Q: How does a binder grip a site rich in glycine, alanine and proline, with few large side chains to hold? The target is a carboxypeptidase regulatory-like domain-containing protein from Gimesia, and the binder is a 94-residue minibinder.

Target sequence: MTDWYHRRFGNRLLSELCLLMTACCLSSCSSQEAGPTLVPVSGMVRVNGEPLPKVGISFRPDAEQGNTAPYQPGGAADDTGKYELIAAAKNGAPPGWYKVVVFPYTPPPGSGAPKVKLPTFDKKYSDPATTELRIEVKADAPPGAYDLELK

Starting binder: MKVKVWLYNIKEDKHEFLAEYDIKNIKDLAEKLKELGYKIRNLFVVDKDPAWFIVLPRPNNPSNPYEDIQILVKPEDVDKFFEDLEKLDESVFL

Here is the predicted structure of the unmutated complex.
Amino acid sequence: MTDWYHRRFGNRLLSELCLLMTACCLSSCSSQEAGPTLVPVSGMVRVNGEPLPKVGISFRPDAEQGNTAPYQPGGAADDTGKYELIAAAKNGAPPGWYKVVVFPYTPPPGSGAPKVKLPTFDKKYSDPATTELRIEVKADAPPGAYDLELK
Amino acid sequence: MKVKVWLYNIKEDKHEFLAEYDIKNIKDLAEKLKELGYKIRNLFVVDKDPAWFIVLPRPNNPSNPYEDIQILVKPEDVDKFFEDLEKLDESVFL
Repeated sequence: MTDWYHRRFGNRLLSELCLLMTACCLSSCSSQEAGPTLVPVSGMVRVNGEPLPKVGISFRPDAEQGNTAPYQPGGAADDTGKYELIAAAKNGAPPGWYKVVVFPYTPPPGSGAPKVKLPTFDKKYSDPATTELRIEVKADAPPGAYDLELK
Repeated sequence: MKVKVWLYNIKEDKHEFLAEYDIKNIKDLAEKLKELGYKIRNLFVVDKDPAWFIVLPRPNNPSNPYEDIQILVKPEDVDKFFEDLEKLDESVFL
């Protein structure tokens, strides 16, 4: 009588425990994000506290800090020095650390756009090998987290 | 729509004219640039009036990290270009 009960209930309990372990594995898998998420990134560009308009901005994934994002987020500062990042033609950038490059642009010939005289800034910011600008892109960043202060 | 394509060297502040294309859409532009040896890795607006865009060629181009492509779009084609940009498939950039 004891062996009959043990075998009967034991098999059911083991089956239910296997289902629970499977459900836990599914819950762990379901917590994974589906593909890369883009975080909105905008800020102000300044040189010595003054707005720096009409510059290009490039966020280079910092592989040494574990950022393997496939995109190179970029944008341009408007007339007020405000920029917004685009990655693969969408607003934002993948989360992670970036080396930030800032460079002046001359408009293409025949555009009719005047060449803007920009404040001088250190050329180190225009080279990914020498730039000191480092930004972590993350959700819920405080105001001003993506502002770029050049010298 | 007609677009003018310039190679811009950021370090030397110099333009080189590459081409003028009559494109159906941005995918068509991407194919034409690929024939010139340039892969599009990003595309974003710099100014809307006059409208010109930056195409970032391959990230991590070790031979010349200072070269960008500039696209000049005629005013009458700007809205169509932006509409196409909003619909553009991510695979164009990969």

A: Small residues leave backbone accessible, so a binder can lay side chains across it and hydrogen bond to its peptide groups, while proline rings offer nonpolar surface. All structures here are computer models, and all binding effects are predicted from them, not measured. Residues belong to the binder unless I assign them to the target.

Q: Does D47L with Q70M make a better or a worse binder?

A: Neither; predicted binding stays comparable, and the starting design remains the template. Leu47 trades a salt bridge to target Lys54 for contact with target Pro107. Met70 stays against target Pro108 but loses glutamine's hydrogen bond to the backbone of target Thr106. New packing, including Phe53 against target Ser111 and Ala113, may offset the polar losses.

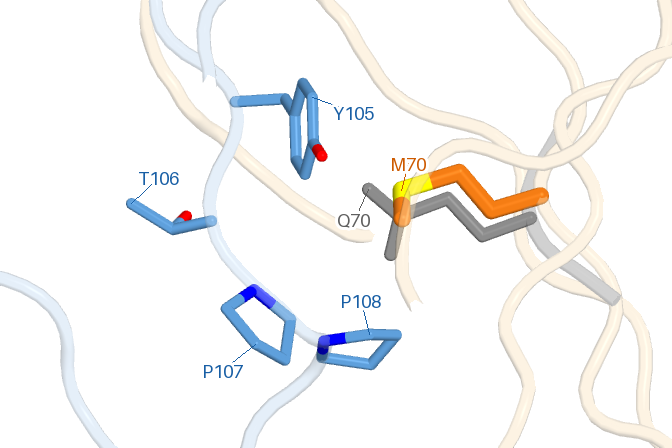
Q70M is shown beside target Thr106 and Pro108, with the old side chain gray, the new one orange and target residues blue. Here and below, any dashes link polar atoms that lie close in one sampled model; the text counts only contacts that most of the models share.

Q: Do Y8V and F44R improve affinity?

A: No, predicted affinity drops. Tyr8 rests against target Tyr105 and Thr106 and bonds to the latter's backbone, whereas the short valine makes no lasting contact. Arg44 still covers target Gly74 and Gly75 but exchanges target Ile86 for target Phe103. A charge probably suits this largely nonpolar patch poorly, though either substitution could be responsible.

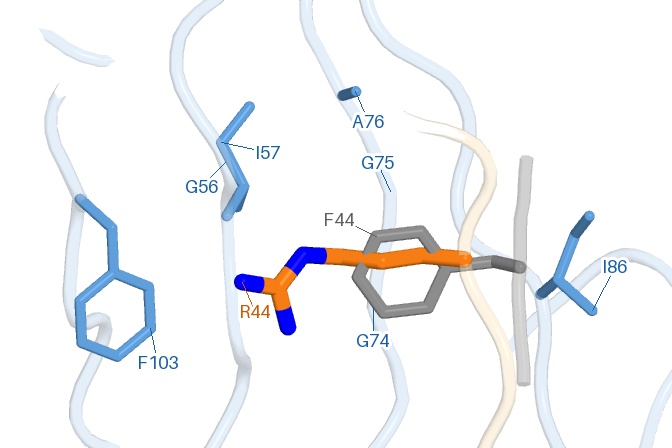
F44R is shown with target Gly74, Gly75, Ile86 and Phe103.

Q: Give me a call on R41Y with L56Y: keep, cut, or indifferent?

A: Keep; modelled binding improves, and both enter the template. Leu56 only grazes target Gln72, while the larger tyrosine reaches from its strand to lie against it. Position 41 stays at the fringe, near target Pro70. Elsewhere, Ile54 gains target Phe103 and Trp52 gains target Thr106, though Glu90 loses a hydrogen bond to target Tyr71. The contacts point toward Tyr56, but its effect is not isolated.

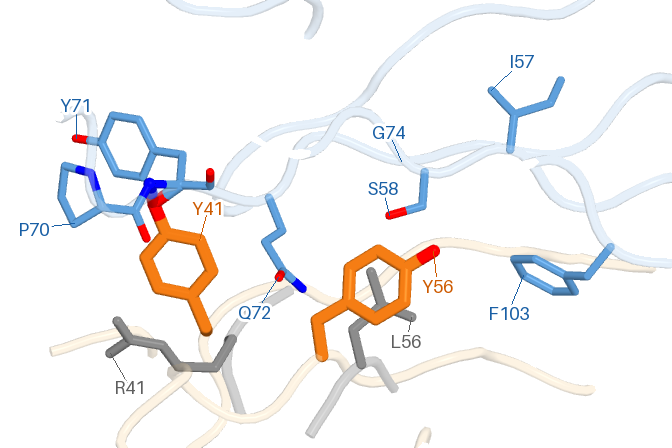
L56Y and R41Y are shown with target Ser58, Pro70, Tyr71 and Gln72.

Q: Is the mutant with L43V and F93L better or worse than this template?

A: Worse, by prediction. Position 43 only brushes target Ile86 either way, and Leu93 keeps phenylalanine's partners, target Ala88 and Ala89, so the direct contacts explain little. The cost may be indirect, as Tyr56 leaves target Gln72 and Trp52 leaves target Thr106.

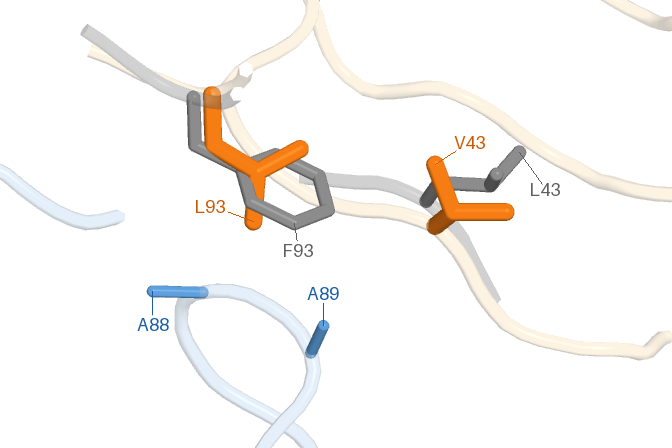
F93L and L43V are shown with target Ala88 and Ala89.

Q: Does affinity rise with D47Q and L72Y?

A: No, computed affinity falls. In this template, Asp47 pairs with target Lys54 and hydrogen bonds to target Tyr105, and the neutral glutamine does neither. Tyr72 retains target Ser111 but gives up leucine's contact with target Pro108. The earlier Leu47 mutant loses the salt bridge at no net cost, so charge may be only part of the explanation.

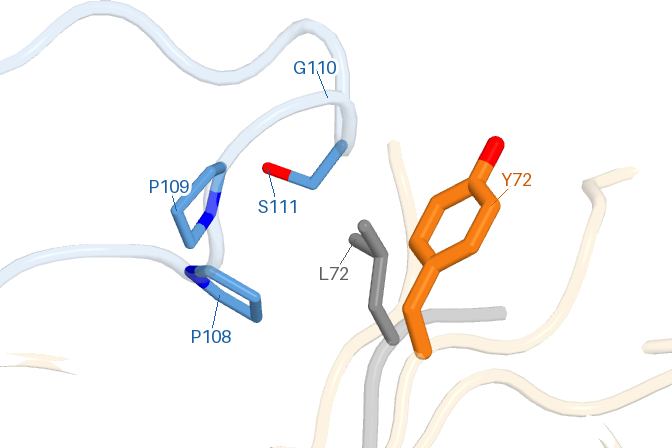
L72Y is shown beside the target loop from Pro108 to Ser111.

Q: Keep or cut P50G with Y56N?

A: Cut; binding is expected to weaken. Pro50 sits in a loop against target Ser111 and Ala113, and glycine hardly reaches them. Asn56 likewise falls short of the tyrosine's contact with target Gln72. Both substitutions remove packing surface, and glycine may also loosen the loop.

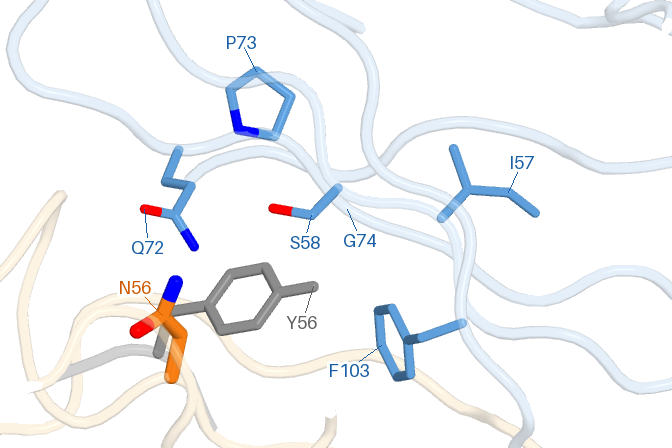
Y56N is shown with target Ser58, Gln72 and Phe103.

Q: Do N42W and F44I give a better or a worse binder?

A: A worse one in the models. Asn42 hydrogen bonds to the backbone of target Gln72, Ile86 and Ala88, and tryptophan replaces those bonds with bulk against the same region. Ile44 covers target Gly74 and Gly75 but misses target Ile86. The binder also shifts, and Trp52 loses target Tyr105 and Thr106, suggesting that a local misfit spreads across the interface.

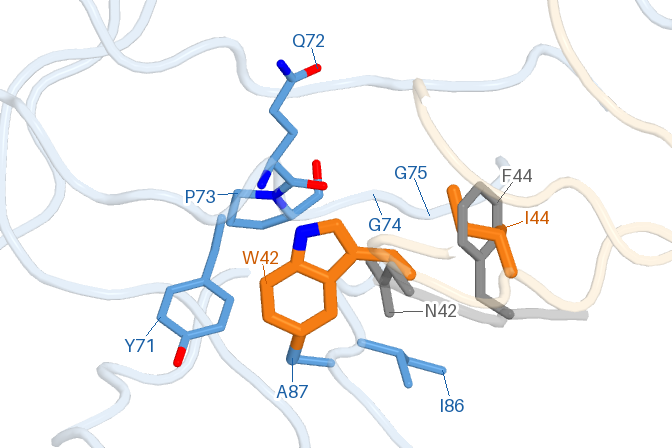
N42W and F44I are shown with target Gln72, Gly74, Gly75 and Ile86.

Q: Does F44Y with F93L improve affinity?

A: No, modelled affinity declines. Tyr44 keeps the same partners, target Gly74, Gly75 and Ile86, but its hydroxyl gains no hydrogen bond to the target and may be costly to bury. Leu93 holds target Ala88 and loses target Ala89. F93L also appears in an earlier losing mutant, so it may share the blame.

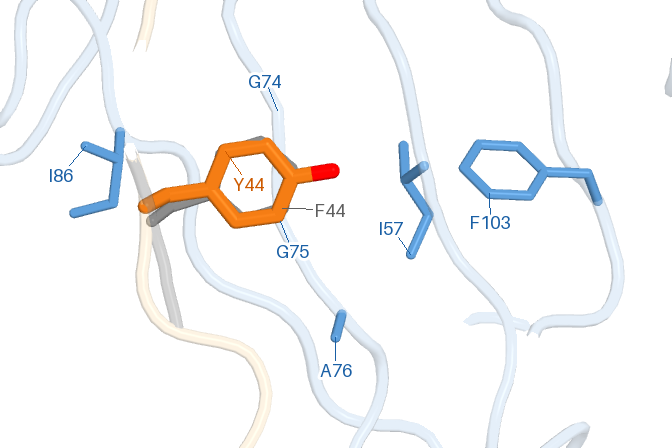
F44Y is shown with target Gly74, Gly75 and Ile86.

Q: What is the call on F44W with E90V?

A: Cut; predicted binding worsens. Trp44 extends to target Ala76, but the binder moves and Tyr56 loses target Gln72. In the template, the loop residue Glu90 forms a salt bridge with target Lys90, which valine cannot replace. Crowding by the larger ring and loss of the charge pair are both plausible causes.

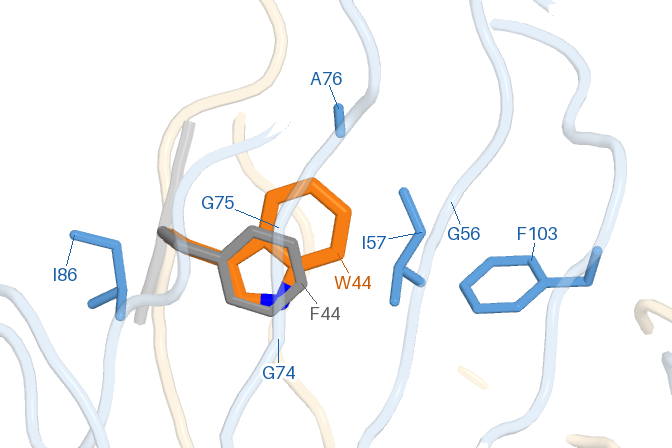
F44W is shown with target Gly74, Gly75, Ala76 and Ile86.

Q: Is the binder better or worse with I10H and V46M?

A: Better, as predicted, and both join Tyr41 and Tyr56 in the template. Val46 touches target Ala76, while the longer, flexible methionine also reaches target Gly56, plausibly filling space above these small strand residues. His10 keeps isoleucine's contact with target Phe103, and Trp52 gains a hydrogen bond to target Tyr105. The credit belongs to the pair.

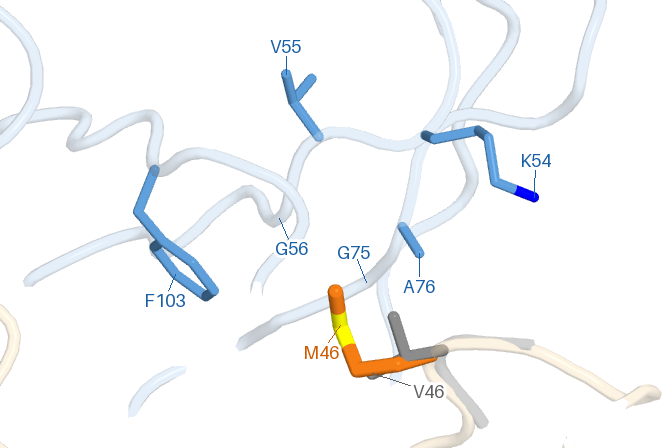
V46M is shown with target Gly56 and Ala76.

Q: Do H10Y and Y56L raise affinity from there?

A: No, it is predicted to drop. Tyr10 keeps target Phe103 and adds target Ser126. Leu56 still meets target Gln72 but lacks the hydroxyl for the hydrogen bond that Tyr56 now makes to target Ser58. The bonds from Trp52 to target Tyr105 and from the Pro65 backbone to target Arg60 also disappear. These losses appear to outweigh the added contacts.

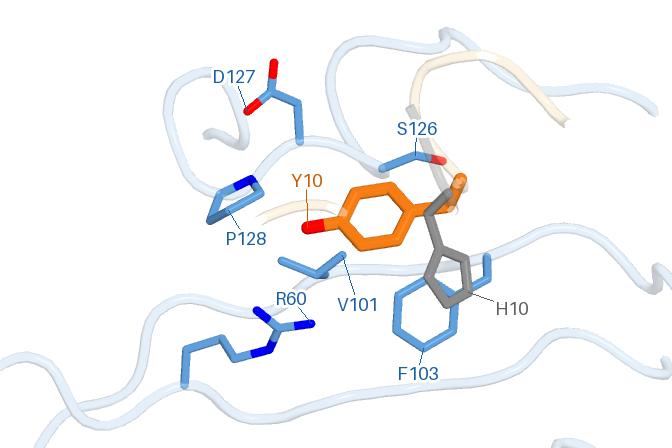
H10Y is shown with target Phe103 and Ser126.

Q: Y8L with F44W: keep, cut, or indifferent?

A: Cut; computed binding is weaker. Leu8 still touches target Thr106, and Trp44 retains target Gly74, Gly75 and Ile86, so their own contacts offer no clear reason. Farther away, Trp52 loses its bond to target Tyr105 and Tyr66 leaves target Pro128, perhaps reflecting a poorer overall fit.

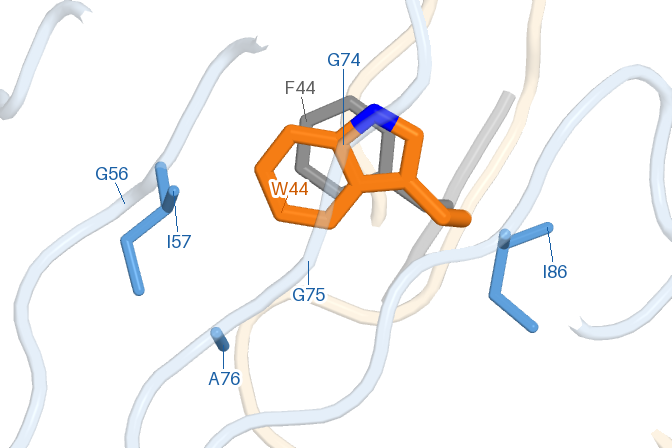
F44W is shown with target Gly56, Gly74, Gly75 and Ile86.

Q: Do N60D and Q70T make it better or worse?

A: Worse, according to the prediction. Asn60 hydrogen bonds from a loop to the backbone of target Pro61. Proline's carbonyl needs a donor, which aspartate lacks, and Asp60 finds no stable partner. Thr70 stays on target Pro108 but loses the bond to the backbone of target Thr106, probably because it is too short.

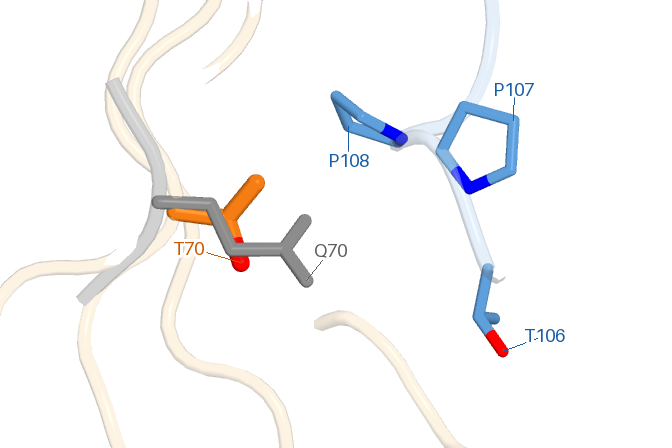
Q70T is shown with target Thr106, Pro107 and Pro108.

Q: Does affinity improve with Y41L and F44Y?

A: No, expected affinity is lower. Leu41 gains contact with target Gln72 while Tyr56 loses it. Tyr44 again keeps phenylalanine's partners, but Asn42 loses target Ala87 and Trp52 its bond to target Tyr105. An unsatisfied hydroxyl at position 44 would fit both Tyr44 mutants, although neither isolates it.

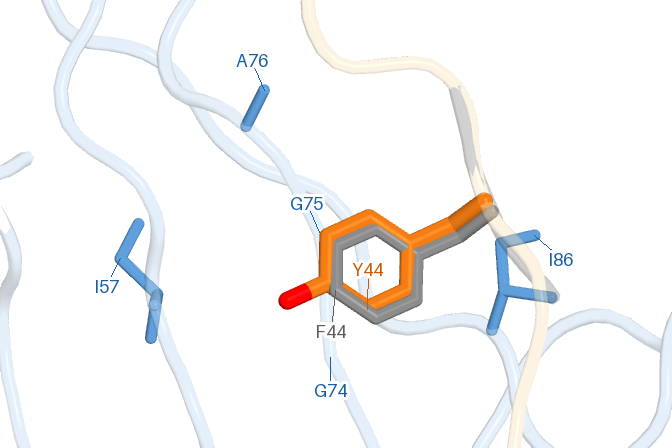
F44Y is shown with target Ile57, Gly74, Gly75 and Ile86.

Q: And the call on L43V with F44S?

A: Cut; predicted binding is far worse. Serine only skims target Gly74 and Gly75 and loses target Ile86, while position 43 remains marginal. The hydrogen bonds from Tyr56 to target Ser58 and Trp52 to target Tyr105 go too. The earlier L43V mutant suffers less, which suggests that removing the flat ring from the glycines is the larger cost.

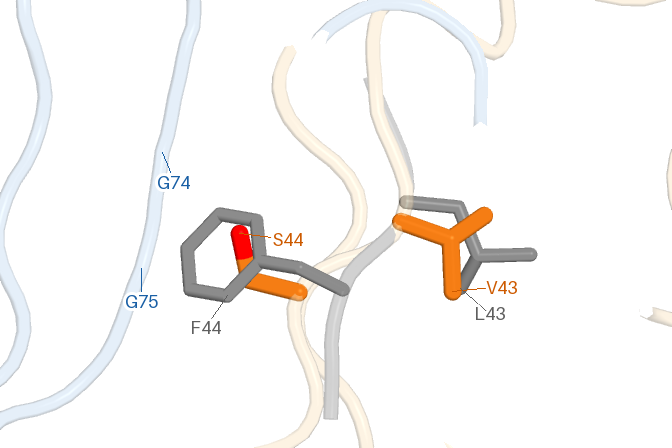
F44S and L43V are shown with target Gly74 and Gly75, with the old binder superimposed on the new pose.

Q: Is N42L with F93Y a better or a worse binder?

A: A worse binder in the models. Leucine is about asparagine's size and touches target Gly74, Ile86 and Ala87, but its side chain cannot bond to the target backbone. Tyr93 preserves the contacts with target Ala88 and Ala89. As with Trp42, packing seems a poor replacement for the amide's hydrogen bonds.

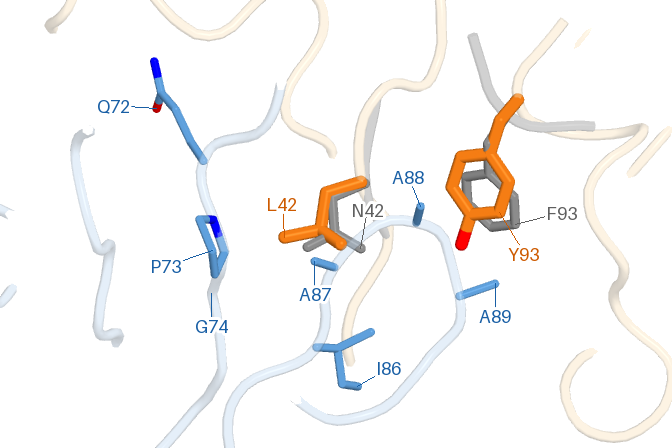
N42L and F93Y are shown with target Gln72, Ile86, Ala88 and Ala89, with the old binder superimposed on the new pose.

Q: Which design is best overall?

A: The template carrying I10H, R41Y, V46M and L56Y. Its predicted binding is far better than that of the starting design, and its interface is modelled with confidence.

Final binder: MKVKVWLYNHKEDKHEFLAEYDIKNIKDLAEKLKELGYKIYNLFVMDKDPAWFIVYPRPNNPSNPYEDIQILVKPEDVDKFFEDLEKLDESVFL

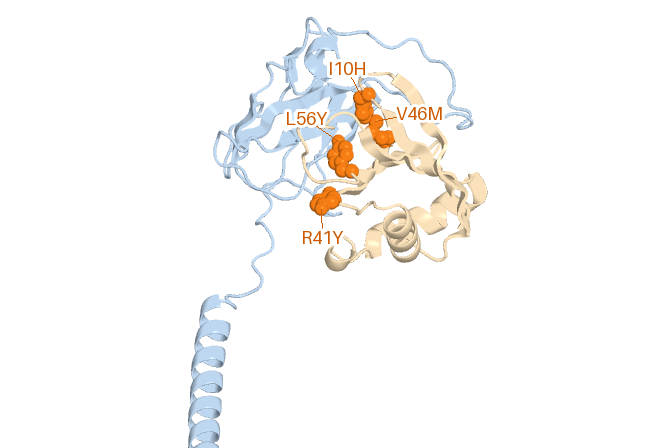
The whole final complex shows the target in pale blue, the binder in pale orange and the side chains that differ from the start as orange spheres.

Q: What does this target want from a binder?

A: Substitutions come in pairs here, so preferences at single positions are inferences. The predictions favor a strand with an amide at position 42 for the target backbone, phenylalanine at 44 over target Gly74, Gly75 and Ile86, and a long nonpolar methionine at 46 across target Gly56 and Ala76. They favor Tyr56 against target Ser58 and Gln72, accompanied by Tyr41, and His10 beside target Phe103.

Along the target's proline-rich loop, the favored design keeps packing from Tyr8, Pro50, Trp52 and Leu72. It also keeps Phe93 on target Ala88 and Ala89, amides at 60 and 70 for backbone bonds, and acids at 47 and 90 opposite target Lys54 and Lys90.

The predictions argue against trading Asn42's hydrogen bonds for hydrophobic bulk, shrinking Tyr56, or replacing Phe44. Every mutant with a larger, smaller or more polar residue at 44 fares worse, and the serine mutant by far the most.